# Editing a nanobody against a Pseudomonas DUF3757 protein

The target was a DUF3757 domain-containing protein from Pseudomonas, possibly just one domain of it: MRKGSIGLVSAISLILSFSASAGPSWISLDETKDGLKWEAKPGSFEFSTNRNKVSVAVIAGRVVNSKTSDIALYKWYVSAADCSKKMGKLVSLGVDGEYQFDNDFMYGSGSVASSVAEFICAVADNNIKKAEGKSL

The starting binder was a 119-residue nanobody: QVQLQESGGGLVQAGGSLRLSCAASGTISSNDIMGWYRQAPGKQREWVAGILNEDFTRYADFVKGRFTISRDNAKNTVFLQMNSLKPEDTAVYYCNRGGFFRRPPSGPWGKGTQVTVSS

The predicted pose of the binder on its target:
Amino acid sequence: MRKGSIGLVSAISLILSFSASAGPSWISLDETKDGLKWEAKPGSFEFSTNRNKVSVAVIAGRVVNSKTSDIALYKWYVSAADCSKKMGKLVSLGVDGEYQFDNDFMYGSGSVASSVAEFICAVADNNIKKAEGKSL
Amino acid sequence: QVQLQESGGGLVQAGGSLRLSCAASGTISSNDIMGWYRQAPGKQREWVAGILNEDFTRYADFVKGRFTISRDNAKNTVFLQMNSLKPEDTAVYYCNRGGFFRRPPSGPWGKGTQVTVSS
């Protein structure tokens, strides 16, 4: 499903190396009624910039079809501006960084895209606080 | 299959405090987001707070710093410390695995623990 976006988004190569040390399970973010589970990879968060020099918050994620066991891997990102506005676009990239699709999100809407975006933006906020070494 | 049991509710005067506990029958993964929800009579169940770890917690806006969520993974237990309680906090409180900032999961749910705040 394409939203008519121009595919000029290029995430900096975030090497989402899944070092499989006694691996933590994936973080469950949401599930659609048709059984698609949206999950985040622990430890994968990174700040980056896209091709247009926009600051973005990125995580590795996957969508698991609970009925077929099919798995699709993604990098998801939200721009810093959209996190601040609590609405905007959740962008889905392939693991190679190529744009796949995006979804509109708005905090509190109850959509899967909003759940994922809220999580990404919350992780971003936590990482800013940790980097400042202050009100932890 | 993990079962959750809530406790610690009761009757308290406005301004008072309660500490709720949520004991799990099995292991809760350190990567499971755990949450507290509440349901007042005639209302839909609503999210109150969520926790992944002590450095990653979130609260509904109505909490306004009055509640603190915590967890003890070794004891498979999640807590909600509730201070400065108001009559509008009267509800049955539930814990569950669930999304951060999300509409409550469809289930399964425990019996909950009743919190009643008198004015």

The site combined a target strand carrying Ile27 with a helical surface, where hydrophobic Phe119, Ala122 and Val123 lay between charged Glu118 and Lys130. The nanobody reached it with all three binding loops, CDR1, CDR2 and CDR3. Numbering is sequential along each chain and follows no antibody scheme.

All structures and binding outcomes here were predicted by computation, and none was measured.

## Candidate 1: D55L and R58Q

Relative to the starting design, the first running best, D55L with R58Q was predicted to strongly disfavor complex formation. In CDR2, Asp55 had rested against target Lys130, while Arg58 had formed a salt bridge with target Asp125. Removing both complementary charges may have been costly, but the variant could not be placed reliably.

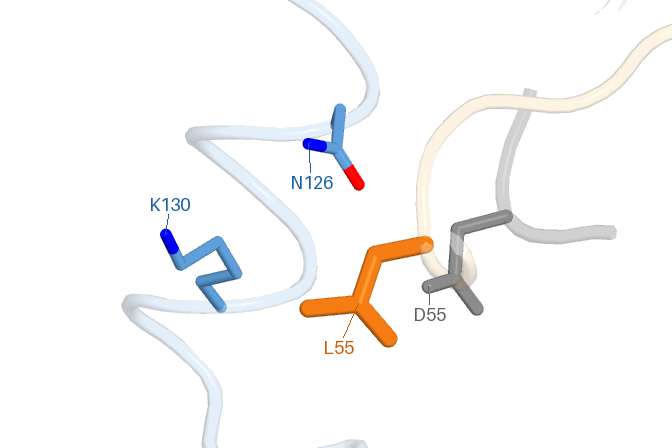
D55L near target Asn126 and Lys130, with the old side chain gray, the new one orange and target residues blue. Throughout, dashed lines are the polar contacts of just the one model drawn; some don't hold up in repeat predictions, and the text doesn't count them.

## Candidate 2: I33W and R102I

The I33W and R102I variant was modelled as binding less strongly than the running best. Ile33 in CDR1 had packed against target Ile27 and Phe119, and Arg102 in CDR3 had paired with target Asp30. Tryptophan added bulk and isoleucine removed a charge, though without a dependable pose neither could be blamed.

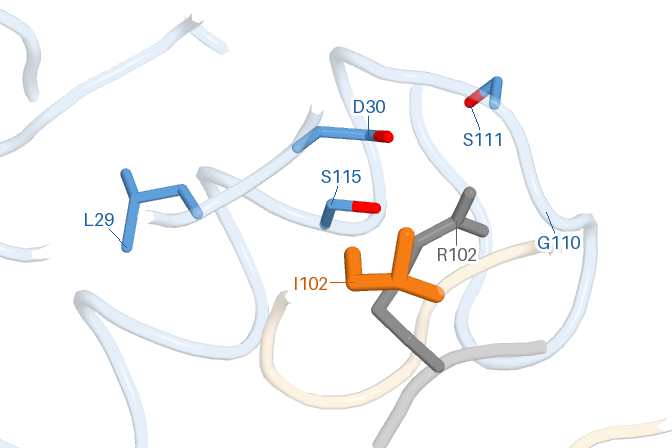
R102I beside target Leu29, Asp30 and Ser115.

## Candidate 3: R102E and S106K

Relative to the running best, R102E with S106K did not appreciably alter the predicted association. Binder residue 102 traded its salt bridge to target Asp30 for a backbone hydrogen bond with target Glu118. Binder Lys106, replacing a serine without steady contacts, approached the like-charged target Lys33, and binder Arg58 lost its bridge to target Asp125. Those bridges were apparently replaceable, but the edits were not kept.

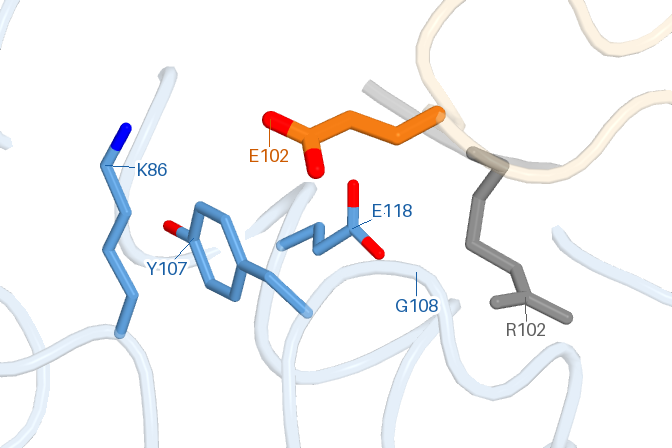
R102E near target Lys86, Tyr107 and Glu118, with the old binder laid onto the new pose.

## Candidate 4: D55S and F56R

With D55S and F56R applied, predicted binding was greatly reduced. Binder Phe56 had lain against target Phe119, Ala122, Val123 and Asn126. A charged arginine probably suited this mostly hydrophobic patch poorly, although binder Asp55 changed too and the new pose was uncertain.

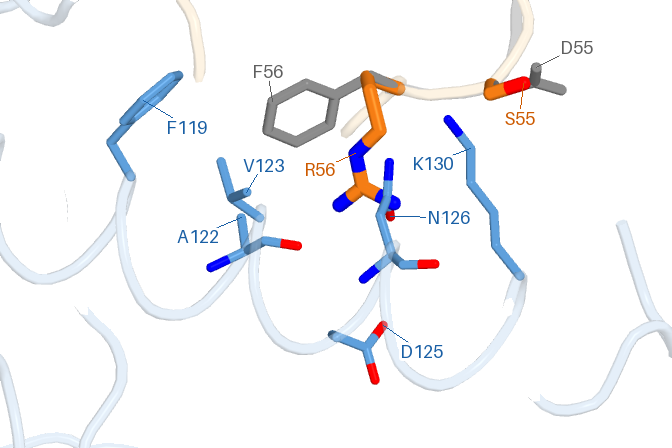
F56R and D55S laid onto the earlier pose, near target Phe119, Val123, Asn126 and Lys130.

## Candidate 5: N31D and F56Y

Carrying N31D and F56Y, the binder was impaired in predicted binding. Asn31 in CDR1 had hydrogen-bonded to the backbone of target Ser25. Aspartate lacks asparagine's side-chain hydrogen-bond donor, and tyrosine would bring a hydroxyl toward the hydrophobic patch. Either could have mattered, but no trustworthy pose emerged.

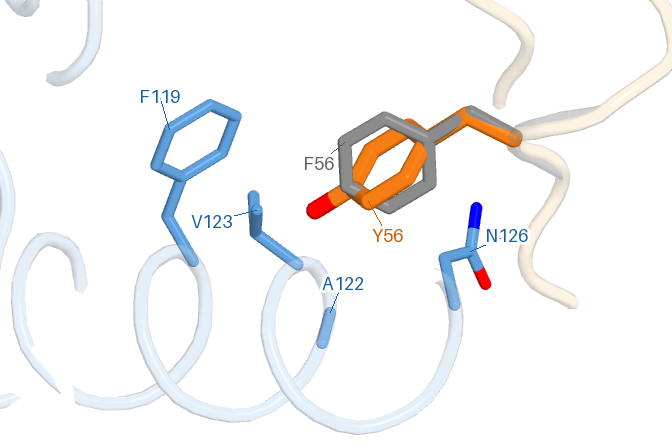
F56Y laid onto the earlier pose, against target Phe119, Ala122, Val123 and Asn126.

## Candidate 6: N31Y and F100M

In the models, N31Y with F100M seemed to disfavor complex formation heavily. A large ring replaced the binder amide that had bonded to target Ser25, while methionine replaced a CDR3 phenylalanine that had only grazed target Ala122. The new contacts could not be established.

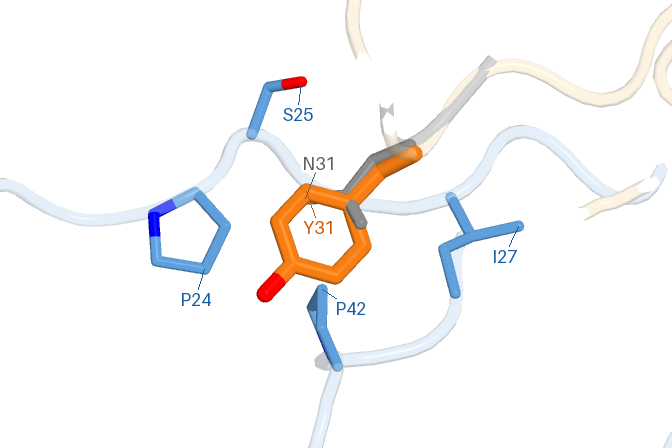
N31Y laid onto the earlier pose, near target Pro24, Ser25, Ile27 and Pro42.

## Candidate 7: F56L and R102S

The F56L and R102S variant was predicted to bind more strongly than the running best. Binder Leu56 retained phenylalanine's contacts with target Phe119, Ala122, Val123 and Asn126, suggesting that this patch needed no aromatic ring. Binder Ser102 gave up the salt bridge to target Asp30 and merely brushed target Glu118. These contacts did not clearly explain the gain. Both edits were carried forward.

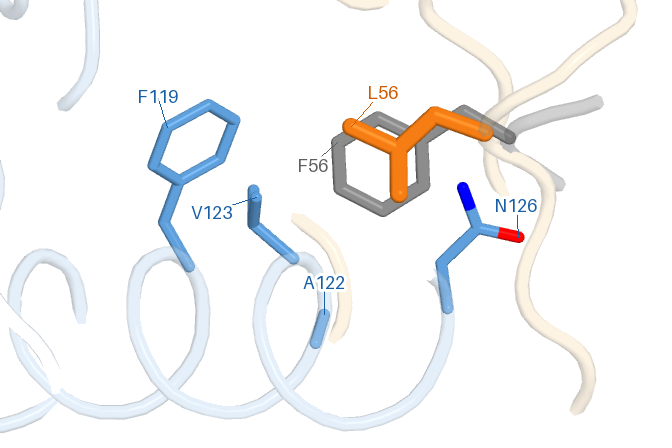
F56L against target Phe119, Ala122, Val123 and Asn126.

## Candidate 8: L56F and S102A

Relative to the new running best, L56F with S102A weakened the computed association. The restored binder Phe56 touched the same residues as leucine, and Ala102, lacking serine's hydroxyl, settled against target Gly108. Binder Asp55 also lost its packing and salt bridge with target Lys130, which may have contributed.

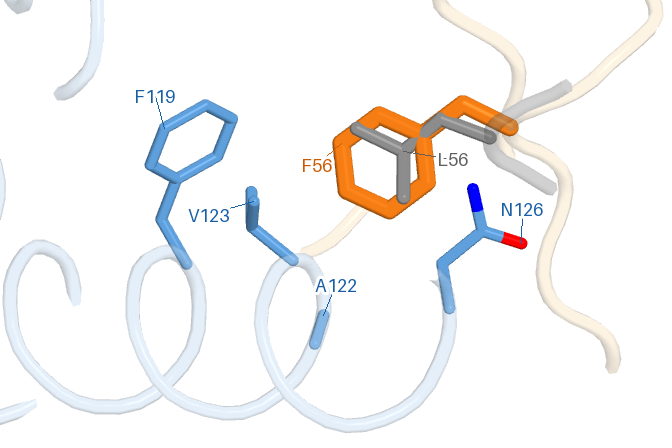
L56F against target Phe119, Ala122, Val123 and Asn126.

## Candidate 9: F101Y and S102D

With F101Y and S102D applied, binding was expected to be reduced. In CDR3, Tyr101 extended phenylalanine's contact with target Glu118 to Ser115 and Phe119. However, binder Asp102 touched target Gly108 and placed a negative charge near Glu118, so repulsion may have outweighed the added packing.

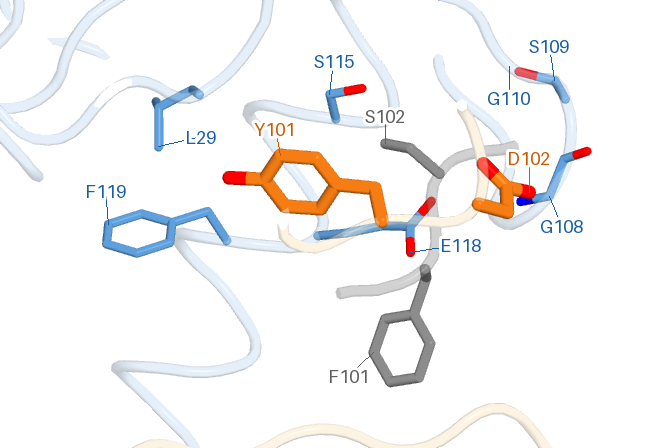
F101Y and S102D near target Gly108, Ser115, Glu118 and Phe119.

## Candidate 10: I33L and N53T

Carrying I33L and N53T, the binder was greatly improved in predicted binding. Its Leu33 met target Ile27 and Phe119 as isoleucine had, and position 53 in CDR2 had no steady contact before or after.

The contacts changed elsewhere. Binder Arg58 left target Ala122 to form a salt bridge with Glu118, and binder Arg103 gained contact with target Gly108. The edits may have shifted how the loops sat, though neither was tested alone. Both joined the running best.

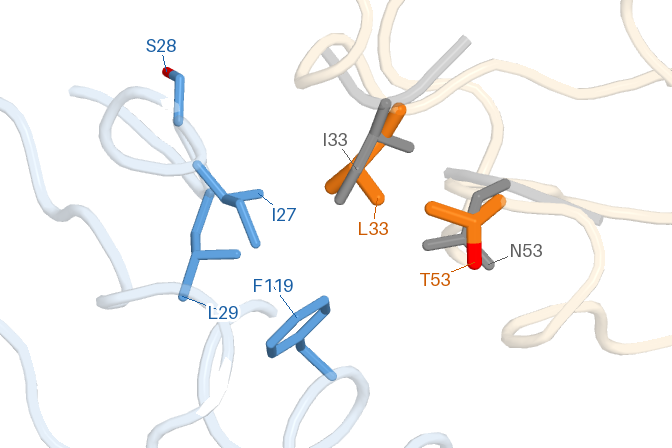
I33L and N53T, shown with target Ile27, Ser28, Leu29 and Phe119.

## Candidate 11: N31Y and L56T

Relative to this running best, N31Y with L56T was predicted to sharply disfavor complex formation, leaving no reliable pose. Binder Asn31 had engaged target Ser25 and Ile27, while Leu56 had covered target Phe119, Val123 and Asn126. Tyrosine might have disrupted the hydrogen bond to Ser25, and the shorter, polar threonine probably covered the helix less well.

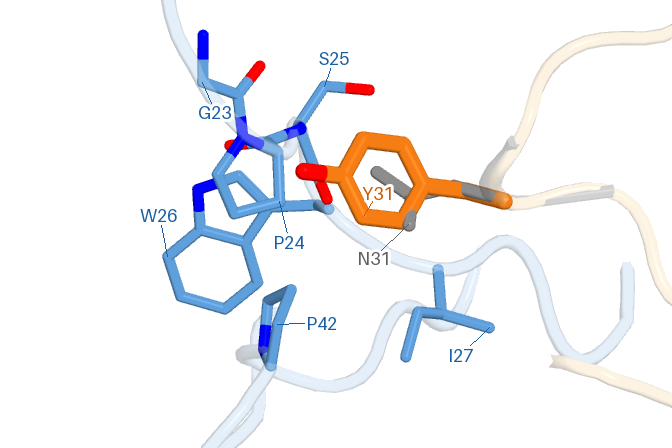
N31Y laid onto the earlier pose, near target Ser25, Trp26 and Ile27.

## Candidate 12: L52I and R58N

The L52I and R58N variant was computed to bind less strongly than the running best. In CDR2, residue 52 switched from target Ile27 to Phe119, and Asn58 offered target Glu118 a hydrogen bond in place of a salt bridge. Binder Arg103 gained bonds to target Asp30 and Ser115, but binder Asn31 and Leu33 both came away from Ile27, and Leu33 also left Phe119. The new polar contacts apparently could not compensate.

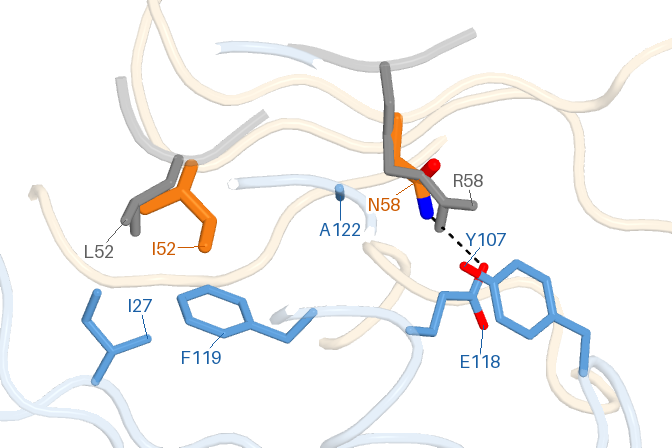
R58N and L52I near target Ile27, Glu118, Phe119 and Ala122.

## Candidate 13: L52I and L56K

Relative to the running best, L52I with L56K greatly weakened the modelled association. The two binder leucines had covered target Ile27 and the helical patch around Phe119. Burying lysine's charge on that patch would likely be costly, although the pose was too uncertain to confirm this.

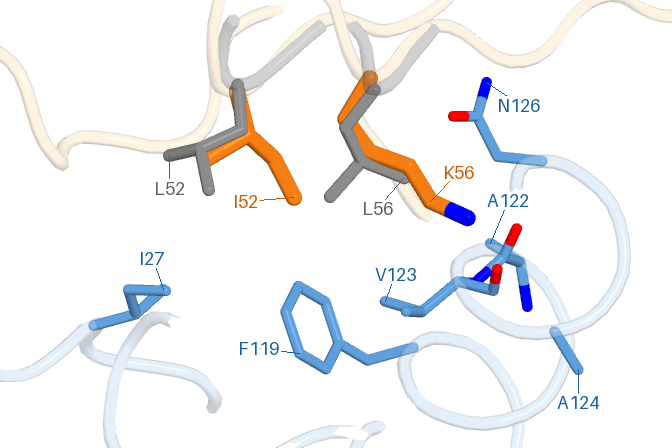
L56K and L52I laid onto the earlier pose, near target Ile27, Phe119 and Val123.

## Candidate 14: L52T and D55Q

With L52T and D55Q applied, expected binding was much reduced, and the binder found no convincing placement. Threonine offered less hydrophobic surface for target Ile27, and glutamine removed the negative charge beside target Lys130. Either loss could have contributed.

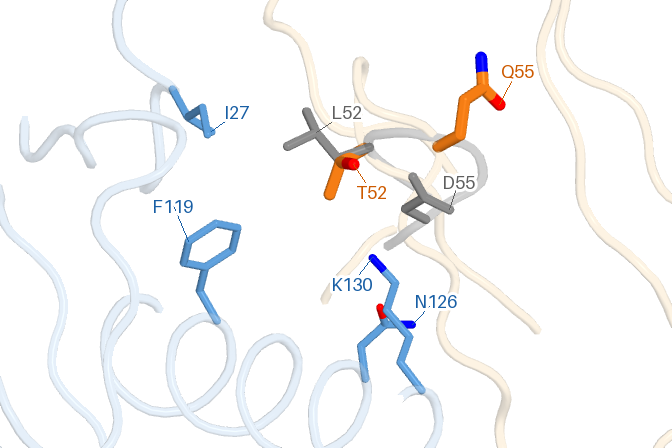
D55Q and L52T laid onto the earlier pose, near target Ile27, Asn126 and Lys130.

## Candidate 15: L33M and L52Q

Carrying L33M and L52Q, the binder was severely impaired in predicted binding. Its Met33 kept target Ile27 and Phe119 and added Leu29, but its polar Gln52 hardly reached Ile27, where leucine had packed. Binder Asn31 also lost packing against Ile27, as did Arg58 against target Glu118. Poorer coverage of Ile27 was a plausible cause.

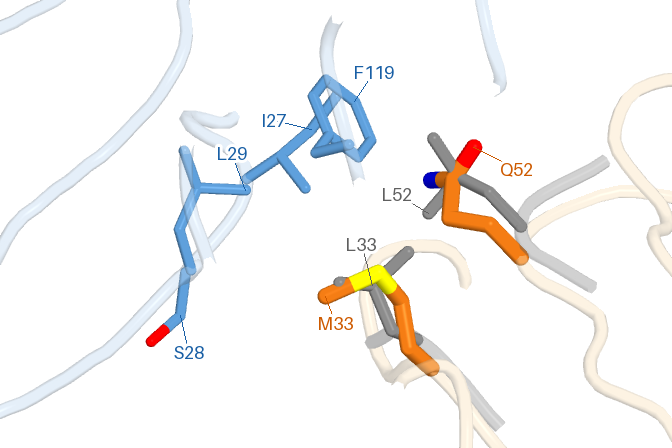
L33M and L52Q near target Ile27, Leu29 and Phe119.

## Candidate 16: L52Y and S102W

The L52Y and S102W variant was predicted to bind less strongly than the running best. Binder Tyr52 still met target Ile27. Binder Trp102 spread across target Lys86, Tyr107 and Gly108 and kept a backbone hydrogen bond with Glu118, but lost serine's additional bond to that residue. That loss, or the bulk of either ring, may have offset the broader contact.

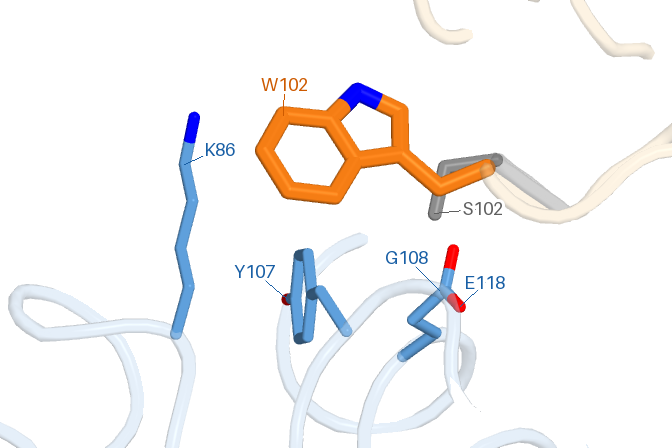
S102W beside target Lys86, Tyr107, Gly108 and Glu118.

## Candidate 17: R58F and F101Y

Relative to the running best, R58F with F101Y seemed to strongly disfavor the modelled complex. Phenylalanine could not reproduce binder Arg58's salt bridge to target Glu118, and tyrosine added a hydroxyl to a ring that had nestled against target Ser115, Glu118 and Phe119. No dependable pose showed how either was accommodated.

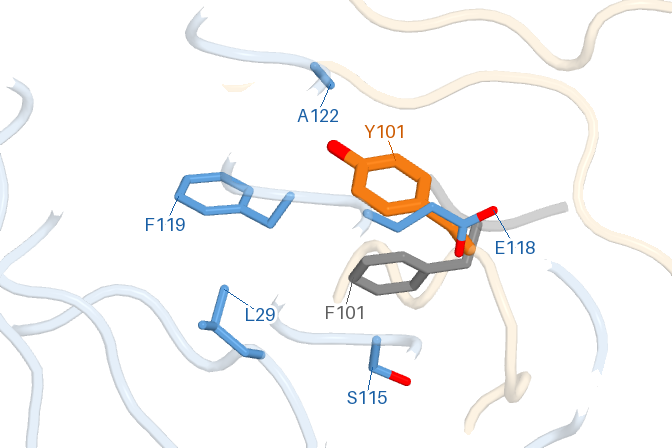
F101Y near target Ser115, Glu118 and Phe119.

## What this target wants from a binder

The overall best was candidate 10, carrying I33L, N53T, F56L and R102S: QVQLQESGGGLVQAGGSLRLSCAASGTISSNDLMGWYRQAPGKQREWVAGILTEDLTRYADFVKGRFTISRDNAKNTVFLQMNSLKPEDTAVYYCNRGGFFSRPPSGPWGKGTQVTVSS

Its predicted binding was far better than that of the starting design, with moderate confidence in the modelled interface.

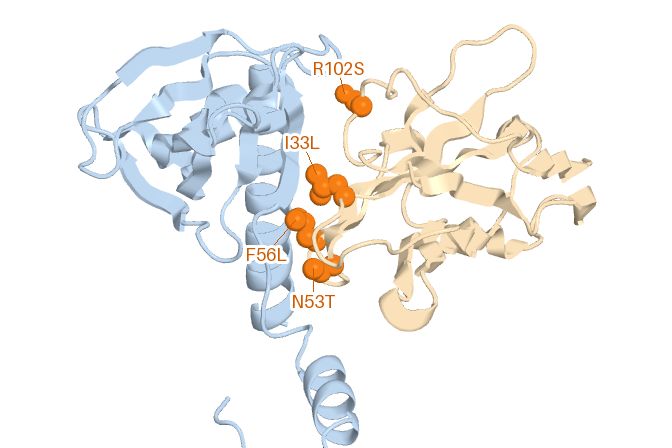
The final complex, with the target pale blue, the binder pale orange and side chains that differ from the start as orange spheres.

The predictions favored hydrophobic coverage of target Ile27, Phe119 and Val123, supplied by binder leucines at 33, 52 and 56. Binder Phe100 and Phe101 added packing along the helical surface, and Arg103 met the target loop at Gly108 and Gly110.

Around that core, they favored well-matched polar partners. Binder Asn31 bonded to the backbone of target Ser25, binder Asp55 lay beside target Asn126 and Lys130, and binder Arg58 and the small Ser102 both engaged target Glu118. Binder Thr53 accompanied the largest gain without steadily touching the target.

Because edits came in pairs, preferences at single positions remain inferences. Within that limit, the predictions argued against polar or charged residues at binder position 56, against replacing Asn31 or Leu52, and against removing the charges at 55 and 58. They favored keeping target Ile27 covered and Glu118 well partnered over simply adding contacts.